# Substitutions in a nanobody against L-rhamnose mutarotase

The target is L-rhamnose mutarotase, an enzyme that interconverts the α and β forms of the sugar L-rhamnose.

Target sequence: MTQTRERVCFLLSLRPDRIEDYLAAHATVWPEMLAALREAGWTNYSLFLRPEDGLVVGYLETPDFAAAQAAMAASEVDARWQATMAQYFQPGARPGDGMHRLTEYFHLD

Starting nanobody sequence: EVQLVESGGGLVQPGGSLTLSCAASGFTFSLSIMAWYRQAPGKKRELVAAINTKGSALYMDSVKGRFTISRDNAKNSVYLQMNSLRAEDTAVYYCARLLGFLGGFVSWGQGTLVTVSS

Predicted starting complex, target first:
């Protein structure tokens, strides 16, 4: 293990009344979007849902999360994807911030 | 804390122009896709325009050629220049921060009202 990889975990809050539509959108993720994620260095990316309240836990690994974010933010396909996903998220549930990155406090290889 | 503060809304006659501004803080603005959405009474909130970190923009069909989104990374600001305004453009306009994750995420501002009326 000579290559350092960041482990990133974050939370999102969905609109509870849109959970089914949100899941349906992820059943057919655009191949172009998946390719962009891979090229940006996103690996082992999983999304977990708590259906009672729409909490999403995201987990990914990447060599450099800042570089991975910059690559996605420069992508035209990601802008289209994010624009379609906005409808599923509650405005004002956390004013101005719906993503909360968690701190890793334990890890076992 | 993420803050998005819209300004520049108001009353304007059909055919007129307005510039909306959004001042952003509390996040790395240069790494964010920024967008303007609008919500007319009784309608769902809809995308108006979005701009990525390289300045590439996308627009809804009904505003293409009339509206221009731009960003100034030095001022942490995004703008919407609205020309040739029509009554159907009447809405509350919201600045939005979009994150480049598959799961999707948006942070919203409080909105600024644009009324196009004779």
């Amino acid at each position: 293990m000579t290559q350092t990889r960041e482990r990133v975990c974050f939370l999102l809050s969905l609109r509870p009344d849109r959970i089914e539509d949100y899941l349906a959108a992820h059943a057919t993720v655009w191949p172009e979007m998946l390719a962009a994620l891979r090229e940006a260095g996103w690996t082992n990316y999983s999304l977990f849902l708590r259906p009672e309240d729409g909490l999403v836990v995201g987990y990914l690994e990447t060599p450099d999360f800042a570089a991975a974010q910059a690559a996605m933010a420069a992508s035209e396909v990601d802008a289209r994807w994010q624009a379609t996903m906005a409808q599923y998220f509650q405005p004002g549930a956390r004013p101005g911030d719906g993503m909360h990155r968690l701190t890793e406090y334990f890890h076992l290889d | 804390e993420v803050q998005l503060v819209e300004s520049g809304g108001g009353l304007v006659q059909p055919g007129g122009s307005l510039t909306l501004s959004c001042a952003a803080s509390g996040f790395t603005f240069s790494l964010s896709i920024m967008a303007w959405y609008r919500q007319a009474p009784g309608k769902k909130r809809e995308l108006v325009a979005a701009i990525n970190t390289k300045g590439s923009a996308l627009y809804m069909d009904s505003v293409k050629g009339r509206f221009t989104i731009s960003r100034d990374n030095a001022k942490n600001s995004v703008y919407l220049q609205m020309n040739s305004l029509r009554a159907e453009d009447t809405a509350v306009y919201y600045c939005a921060r979009l994150l480049g994750f598959l799961g999707g995420f948006v942070s919203w501002g409080q909105g600024t009202l644009v009324t196009v009326s004779s």

The site on the target includes a largely helical stretch from A70 to A86, loop residues between F89 and M99, and a mostly aromatic and aliphatic group that includes Y22, H26, V29, L37, W42 and Y45. Numbering is sequential along each chain and follows no antibody scheme.

All structures and binding effects here come from computation, not measurement. Each mutant is made from and compared with the parent, the best design so far.

## N52→Y + L98→Q

Q: Is N52→Y + L98→Q likely to harm binding?

A: Yes, the predicted harm is large. In the parent, N52 in CDR2 hydrogen-bonds to the backbone of target A74, and L98 in CDR3 rests against target Q82 and A83. The mutant cannot be placed reliably on the target, so its contacts are unknown. Tyrosine may be too bulky so near the target backbone.

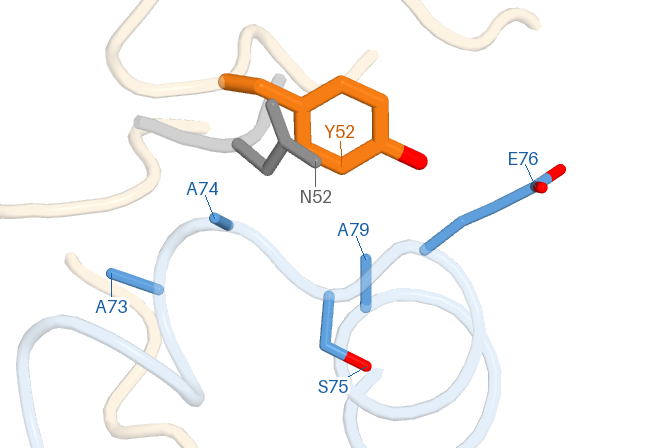
Binder N52→Y near target A73, A74 and E76, with the old side chain gray, the new one orange and target residues blue. Here and below, any dashes link polar atoms that lie close in one sampled model; a bond that most other predictions lack is treated as absent in the text.

## L99→W + L102→Y

Q: What is the impact of L99→W + L102→Y on binding strength?

A: Predicted binding strength decreases. In the parent's CDR3, L99 touches target M99, while L102 nestles among target H26, V29, L37, Y45 and W81. The mutant's arrangement is uncertain, but large rings may fit poorly where leucines sit.

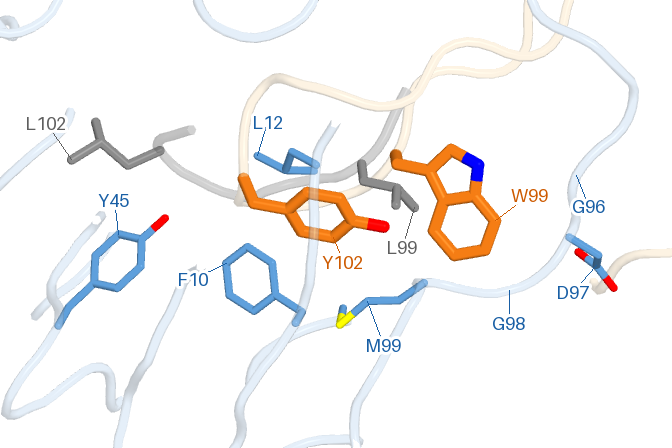
Binder L99→W + L102→Y, with target F10, Y45 and M99.

## G100→Y + S107→E

Q: What does G100→Y + S107→E do to affinity for the target?

A: It lowers the predicted affinity. The parent's G100, in CDR3, only grazes target D78 and Q82, and its S107 lies against target G96. No dependable complex emerges. Losing glycine could restrict the loop, or glutamate could be repelled by the target's acidic D97.

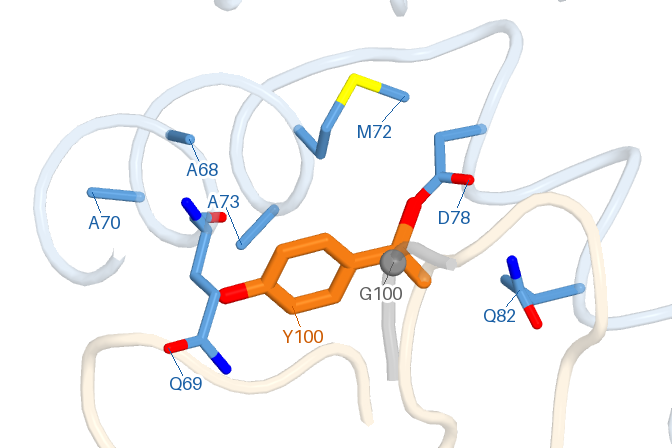
Binder G100→Y, with target M72, D78 and Q82.

## S56→A + G104→L

Q: Is binding preserved in the S56→A + G104→L mutant?

A: No, it is predicted to fall sharply. Alanine lacks the hydroxyl with which the parent's S56, in CDR2, can hydrogen-bond to target E76. In CDR3, G104 skims target L12, Q82, M85 and F89, where leucine may lack room. With the new contacts unresolved, either substitution could be responsible.

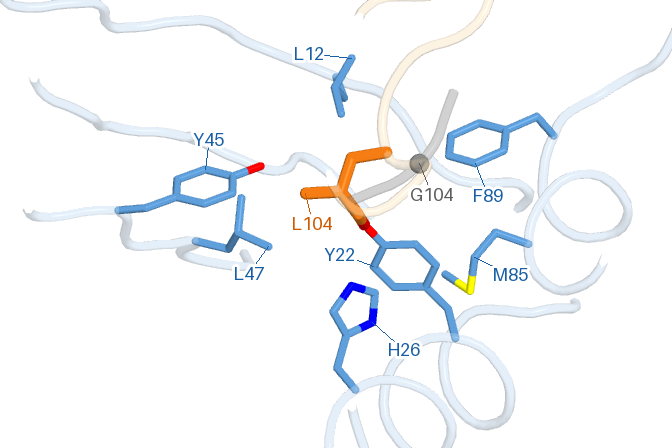
Binder G104→L, with target L12, M85 and F89.

## L99→K + L102→S

Q: Is L99→K + L102→S likely to be harmful to binding?

A: Yes, it is predicted to be very harmful. The parent's L99 meets target M99, and its L102 is surrounded by target side chains such as V29, L37 and W81. The mutant has no trustworthy placement. A charged lysine and a small polar serine probably give up much of that hydrophobic packing.

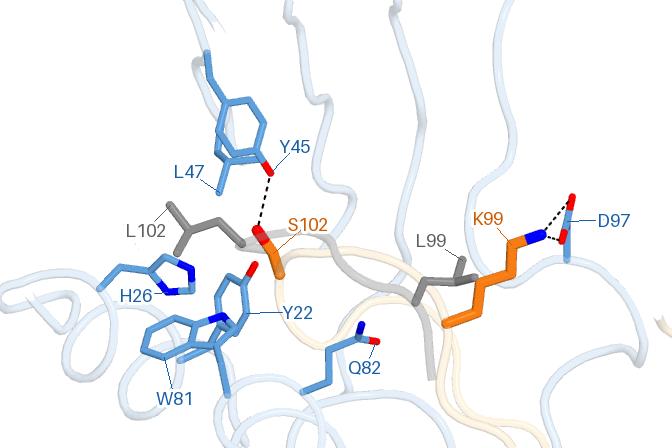
Binder L99→K + L102→S, with target H26, W81 and D97.

## G103→L + F105→E

Q: How does G103→L + F105→E affect binding strength?

A: Computed binding strength decreases. In the parent's CDR3, the G103 backbone hydrogen-bonds to target Y22 and Y45, and F105 lies against target L12, D97, G98 and M99. How the mutant sits is unclear. Leucine might disturb those backbone bonds, while glutamate would bring a negative charge toward target D97.

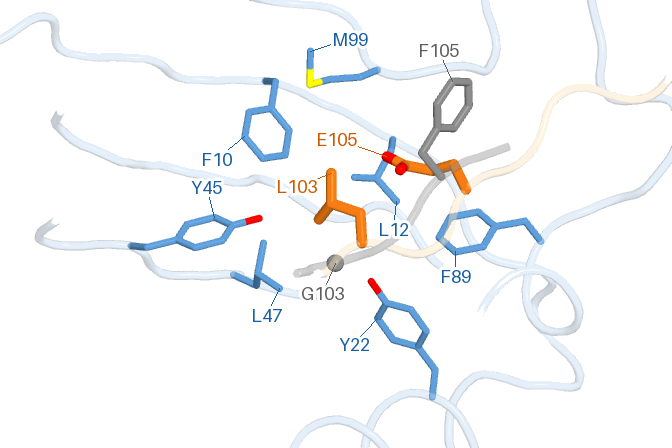
Binder G103→L + F105→E, with target L12, Y22 and Y45.

## G103→Y + F105→I

Q: What happens to affinity with G103→Y + F105→I?

A: Predicted affinity drops steeply. Tyrosine adds a large ring where the parent's backbone approaches target Y22 and Y45. Isoleucine keeps binder position 105 hydrophobic but lacks the flat ring that lies along target D97 to M99. Poor shape fit is plausible, though no reliable structure confirms it.

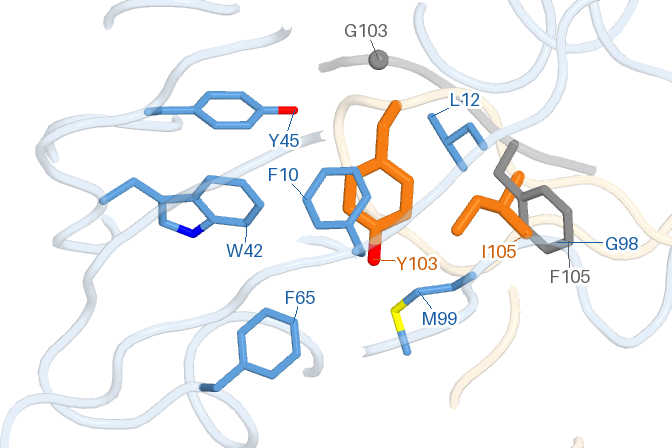
Binder G103→Y + F105→I, with target L12, Y45 and M99.

## N52→F + G103→Y

Q: Does the N52→F + G103→Y mutant preserve binding?

A: No, modelled binding is greatly reduced. In the parent, N52 hydrogen-bonds to target A74, and G103 to target Y22 and Y45. A phenylalanine side chain cannot form such a bond, and tyrosine may crowd CDR3. The mutant finds no convincing position, so both loops remain suspects.

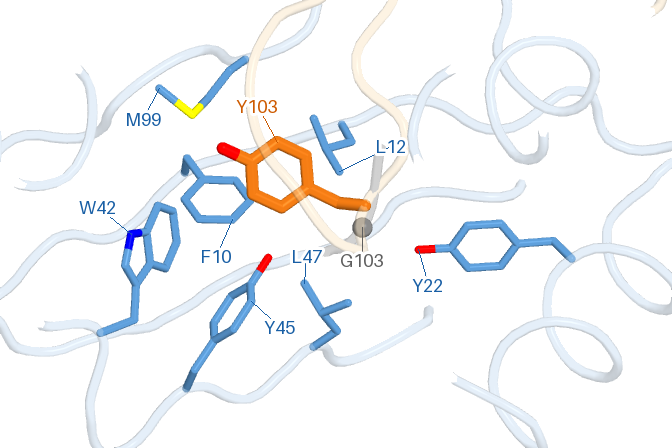
Binder G103→Y, with target Y22, W42 and Y45.

## K54→V + F105→T

Q: Is K54→V + F105→T likely to hurt binding?

A: Yes, weaker binding is expected. The parent's K54, in CDR2, leans on target A74, while its F105 covers target L12 and the loop around G98. Both replacements are shorter and branch near the backbone, so they may not reach those surfaces. Their own contacts cannot be assigned.

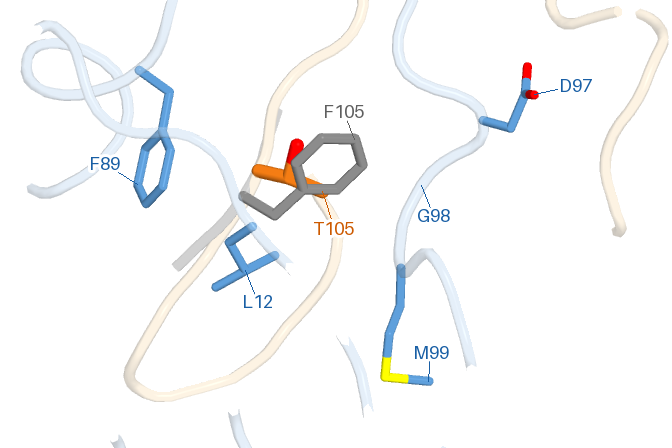
Binder F105→T, with target L12, D97, G98 and M99.

## K54→N + L99→S + G103→F

Q: What effect does K54→N + L99→S + G103→F have on binding strength?

A: Binding strength is predicted to decrease. The parent's K54 and L99 touch target A74 and M99 respectively, and its G103 bonds to target Y22 and Y45. The mutant's geometry is uncertain. Shorter side chains may lose packing, and phenylalanine may obstruct the close approach that glycine allows.

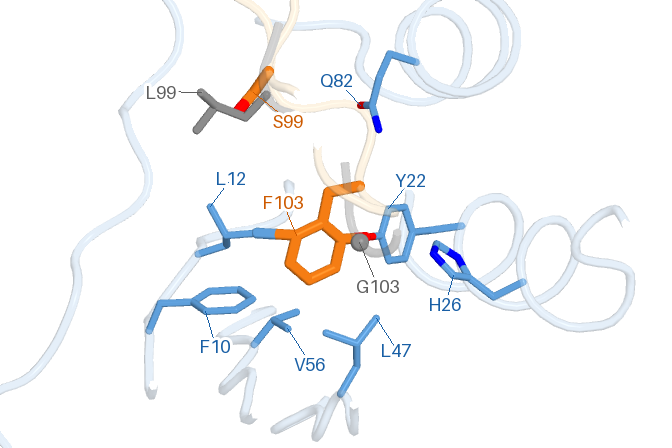
Binder L99→S + G103→F, with target Y22, H26 and Q82.

## G100→Y + F101→K

Q: What does G100→Y + F101→K do to affinity?

A: It lowers computed affinity greatly. The parent's G100 makes little contact, but neighbouring F101 meets target W42, F65, Q69 and M99, and its backbone bonds to target Q82. No credible complex is obtained. Burying lysine's charge among these mostly nonpolar residues could be costly, as could losing the flexible glycine.

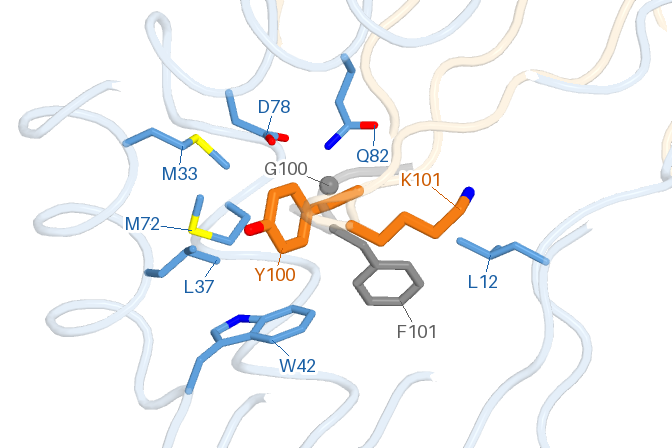
Binder G100→Y + F101→K, with target W42, M72 and Q82.

## G100→N + G103→N

Q: Is binding maintained with G100→N + G103→N?

A: No, a large loss is predicted. The parent's G100 brushes target D78 and Q82, and its G103 reaches target Y22 and Y45 through the backbone. The new contacts are unknown, but the result suggests that at least one position needs glycine's small size or flexibility.

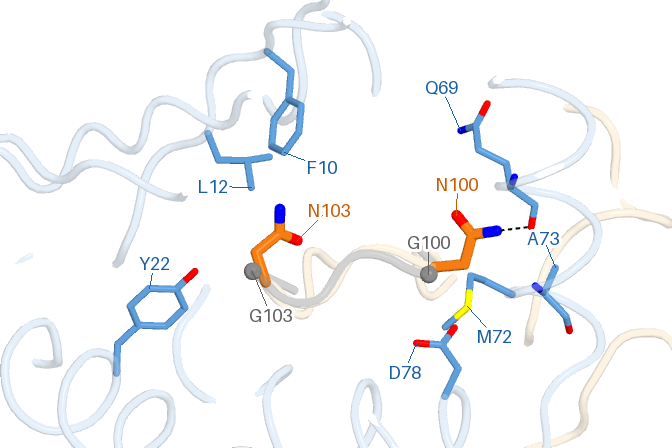
Binder G100→N + G103→N, with target Y22, M72 and D78.

## G103→W + V106→L

Q: Is G103→W + V106→L likely to damage binding?

A: Yes, severe damage is predicted. V106→L is a conservative CDR3 substitution where the parent touches target A86. G103→W puts the largest side chain where the parent bonds to target Y22 and Y45. That seems the likelier cause, although the two are not separated and the mutant's placement is unreliable.

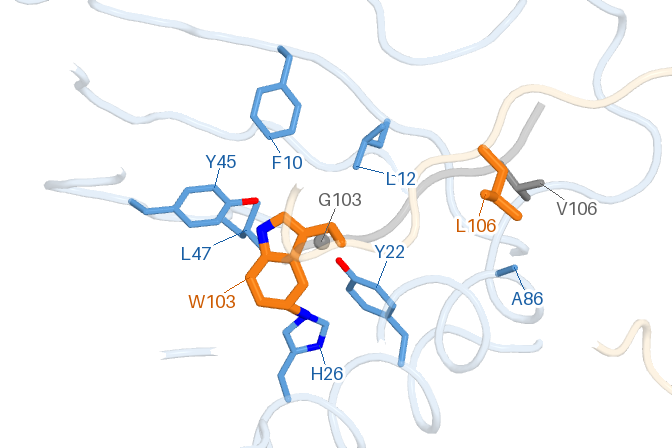
Binder G103→W + V106→L, with target Y22, Y45 and A86.

## N52→G + L58→I

Q: How does binding strength respond to N52→G + L58→I?

A: Predicted binding strength decreases sharply. Glycine removes the CDR2 side chain that touches and bonds to target A74. Isoleucine shifts the branch point where the parent's L58 meets target A79 and R80. CDR2 may lose its fit on this helical surface, though the mutant's position is undetermined.

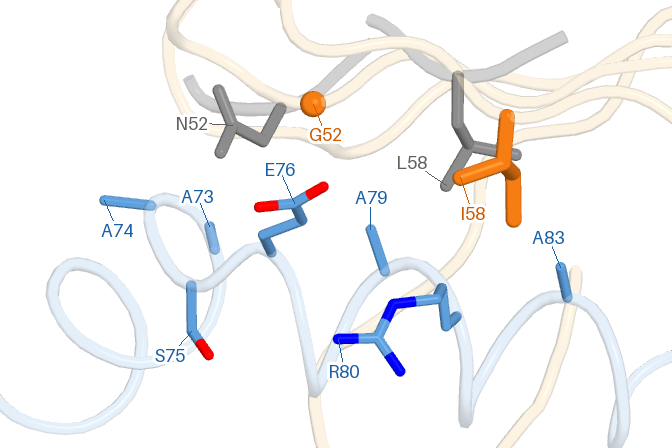
Binder N52→G + L58→I, with target A74, A79 and R80.

## L31→V + A57→P

Q: What does L31→V + A57→P do to affinity for the target?

A: It raises predicted affinity, and this mutant becomes the parent. In CDR1, L31 grazes target A70 and A73, while V31 grazes only A73. CDR2 position 57 has no lasting target contact before or after, and binder L58 loses its contact with target A79. These contacts do not explain the gain. Proline may steady CDR2, but neither substitution is tested alone.

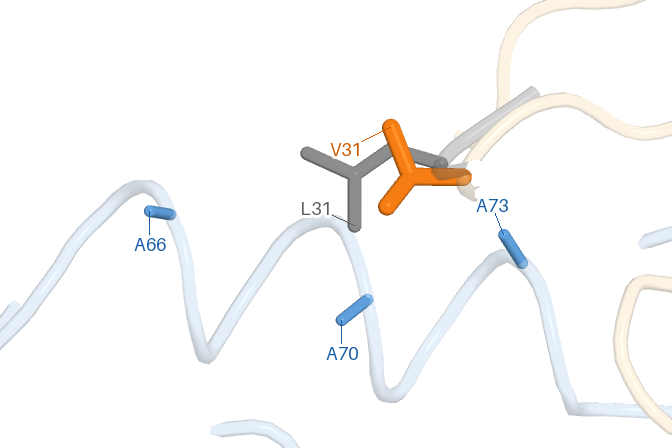
Binder L31→V, with target A66, A70 and A73.

## S56→H + F101→T

Q: Is binding preserved in the S56→H + F101→T mutant?

A: It is predicted to be preserved and improved, so both substitutions pass to the new parent. Binder H56 keeps serine's hydrogen bond and packing with target E76. Binder T101 gives up phenylalanine's contacts with target F10, F65, Q69 and M99, keeps W42 and the backbone bond to Q82, and gains M72. Binder L102 also gains contact with target L47. The smaller threonine may let CDR3 settle differently, though histidine could share the credit.

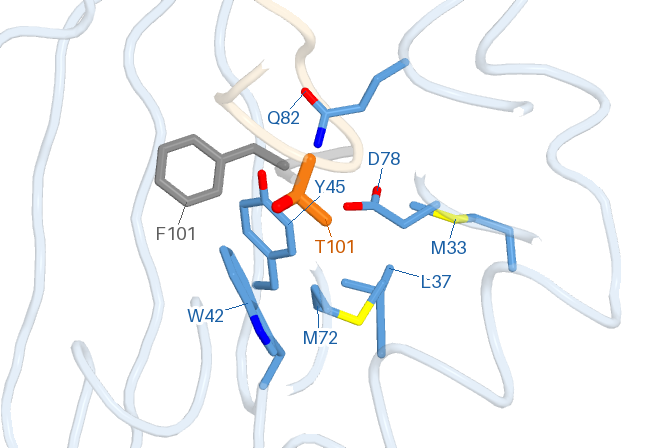
Binder F101→T, with target W42, M72 and Q82.

## L58→Y + G103→N

Q: Is L58→Y + G103→N likely to harm binding?

A: Yes, the expected harm is large. In this parent, L58 rests on target R80 and the G103 backbone bonds to target Y22. The mutant gives no dependable contacts. The loss fits a need for glycine at binder position 103, but tyrosine's bulk in CDR2 could also contribute.

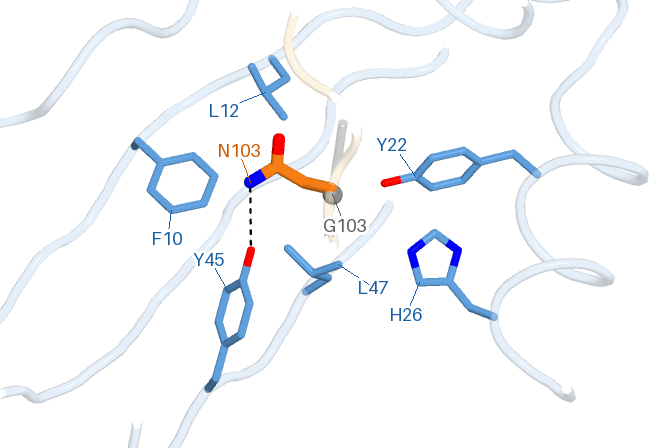
Binder G103→N, with target Y22, H26 and Y45.

## N52→T + T53→S + H56→S

Q: What is the impact of N52→T + T53→S + H56→S on binding strength?

A: Predicted binding strength increases, and all these CDR2 substitutions are kept. Binder T52 loses asparagine's hydrogen bond to target A74 but still touches it and now reaches target E76. Binder S53 retains threonine's bonds to the backbone of target A73 and A74. Position 56 returns to serine, still bonded to target E76. Smaller side chains may fit this alanine-rich surface more closely, but their separate effects are unknown.

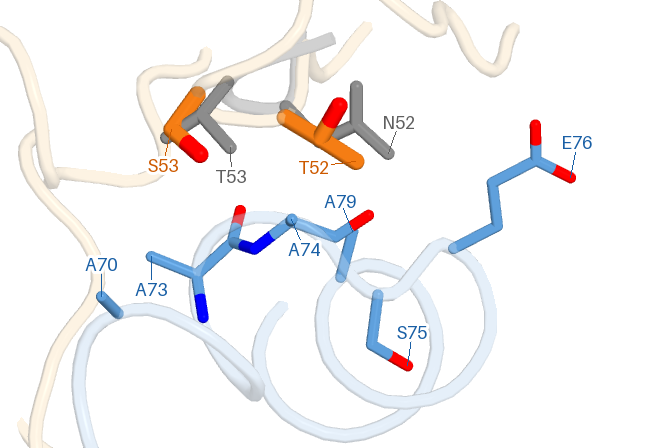
Binder N52→T + T53→S, with target A73, A74 and E76.

## The resulting design

The best design carries L31→V + N52→T + T53→S + A57→P + F101→T. It is predicted to bind far better than the starting nanobody, with moderate confidence in the modelled interface.

Final sequence: EVQLVESGGGLVQPGGSLTLSCAASGFTFSVSIMAWYRQAPGKKRELVAAITSKGSPLYMDSVKGRFTISRDNAKNSVYLQMNSLRAEDTAVYYCARLLGTLGGFVSWGQGTLVTVSS

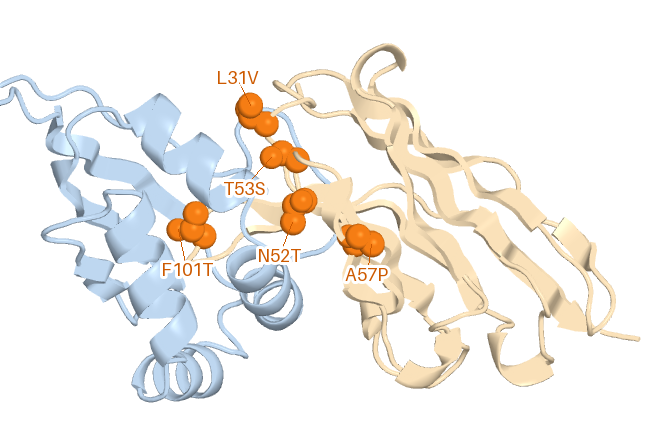
The whole final complex, with the target pale blue, the binder pale orange and side chains that differ from the start as orange spheres.

## What this target wants from a binder

The predictions favor a CDR3 that combines hydrophobic anchors with glycines. Binder L102 sits among target H26, V29, M33, L37, Y45, L47 and W81, with backbone bonds to H26 and W81. Binder L99 meets target M99, and F105 lies on target F89, D97 and G98. Glycine stays at binder positions 100, 103 and 104, with G103 bonding to target Y22. Position 101 needs no ring, since a compact threonine fits against target W42, M72 and D78.

In CDR2, the predictions favor small hydroxyl-bearing residues at 52, 53 and 56, facing target A73, A74 and E76, although histidine also serves at 56. Proline at 57 and valine at CDR1 position 31 are favored as a pair. Binder I33 and framework Y37, L47 and W108, never varied, add packing along the target's helical stretch.

Because substitutions always come in groups, the warnings are inferences. The predictions argue against replacing the CDR3 glycines, especially G103, exchanging L99, L102 or F105, putting lysine at 101, and using an aromatic residue or glycine at 52.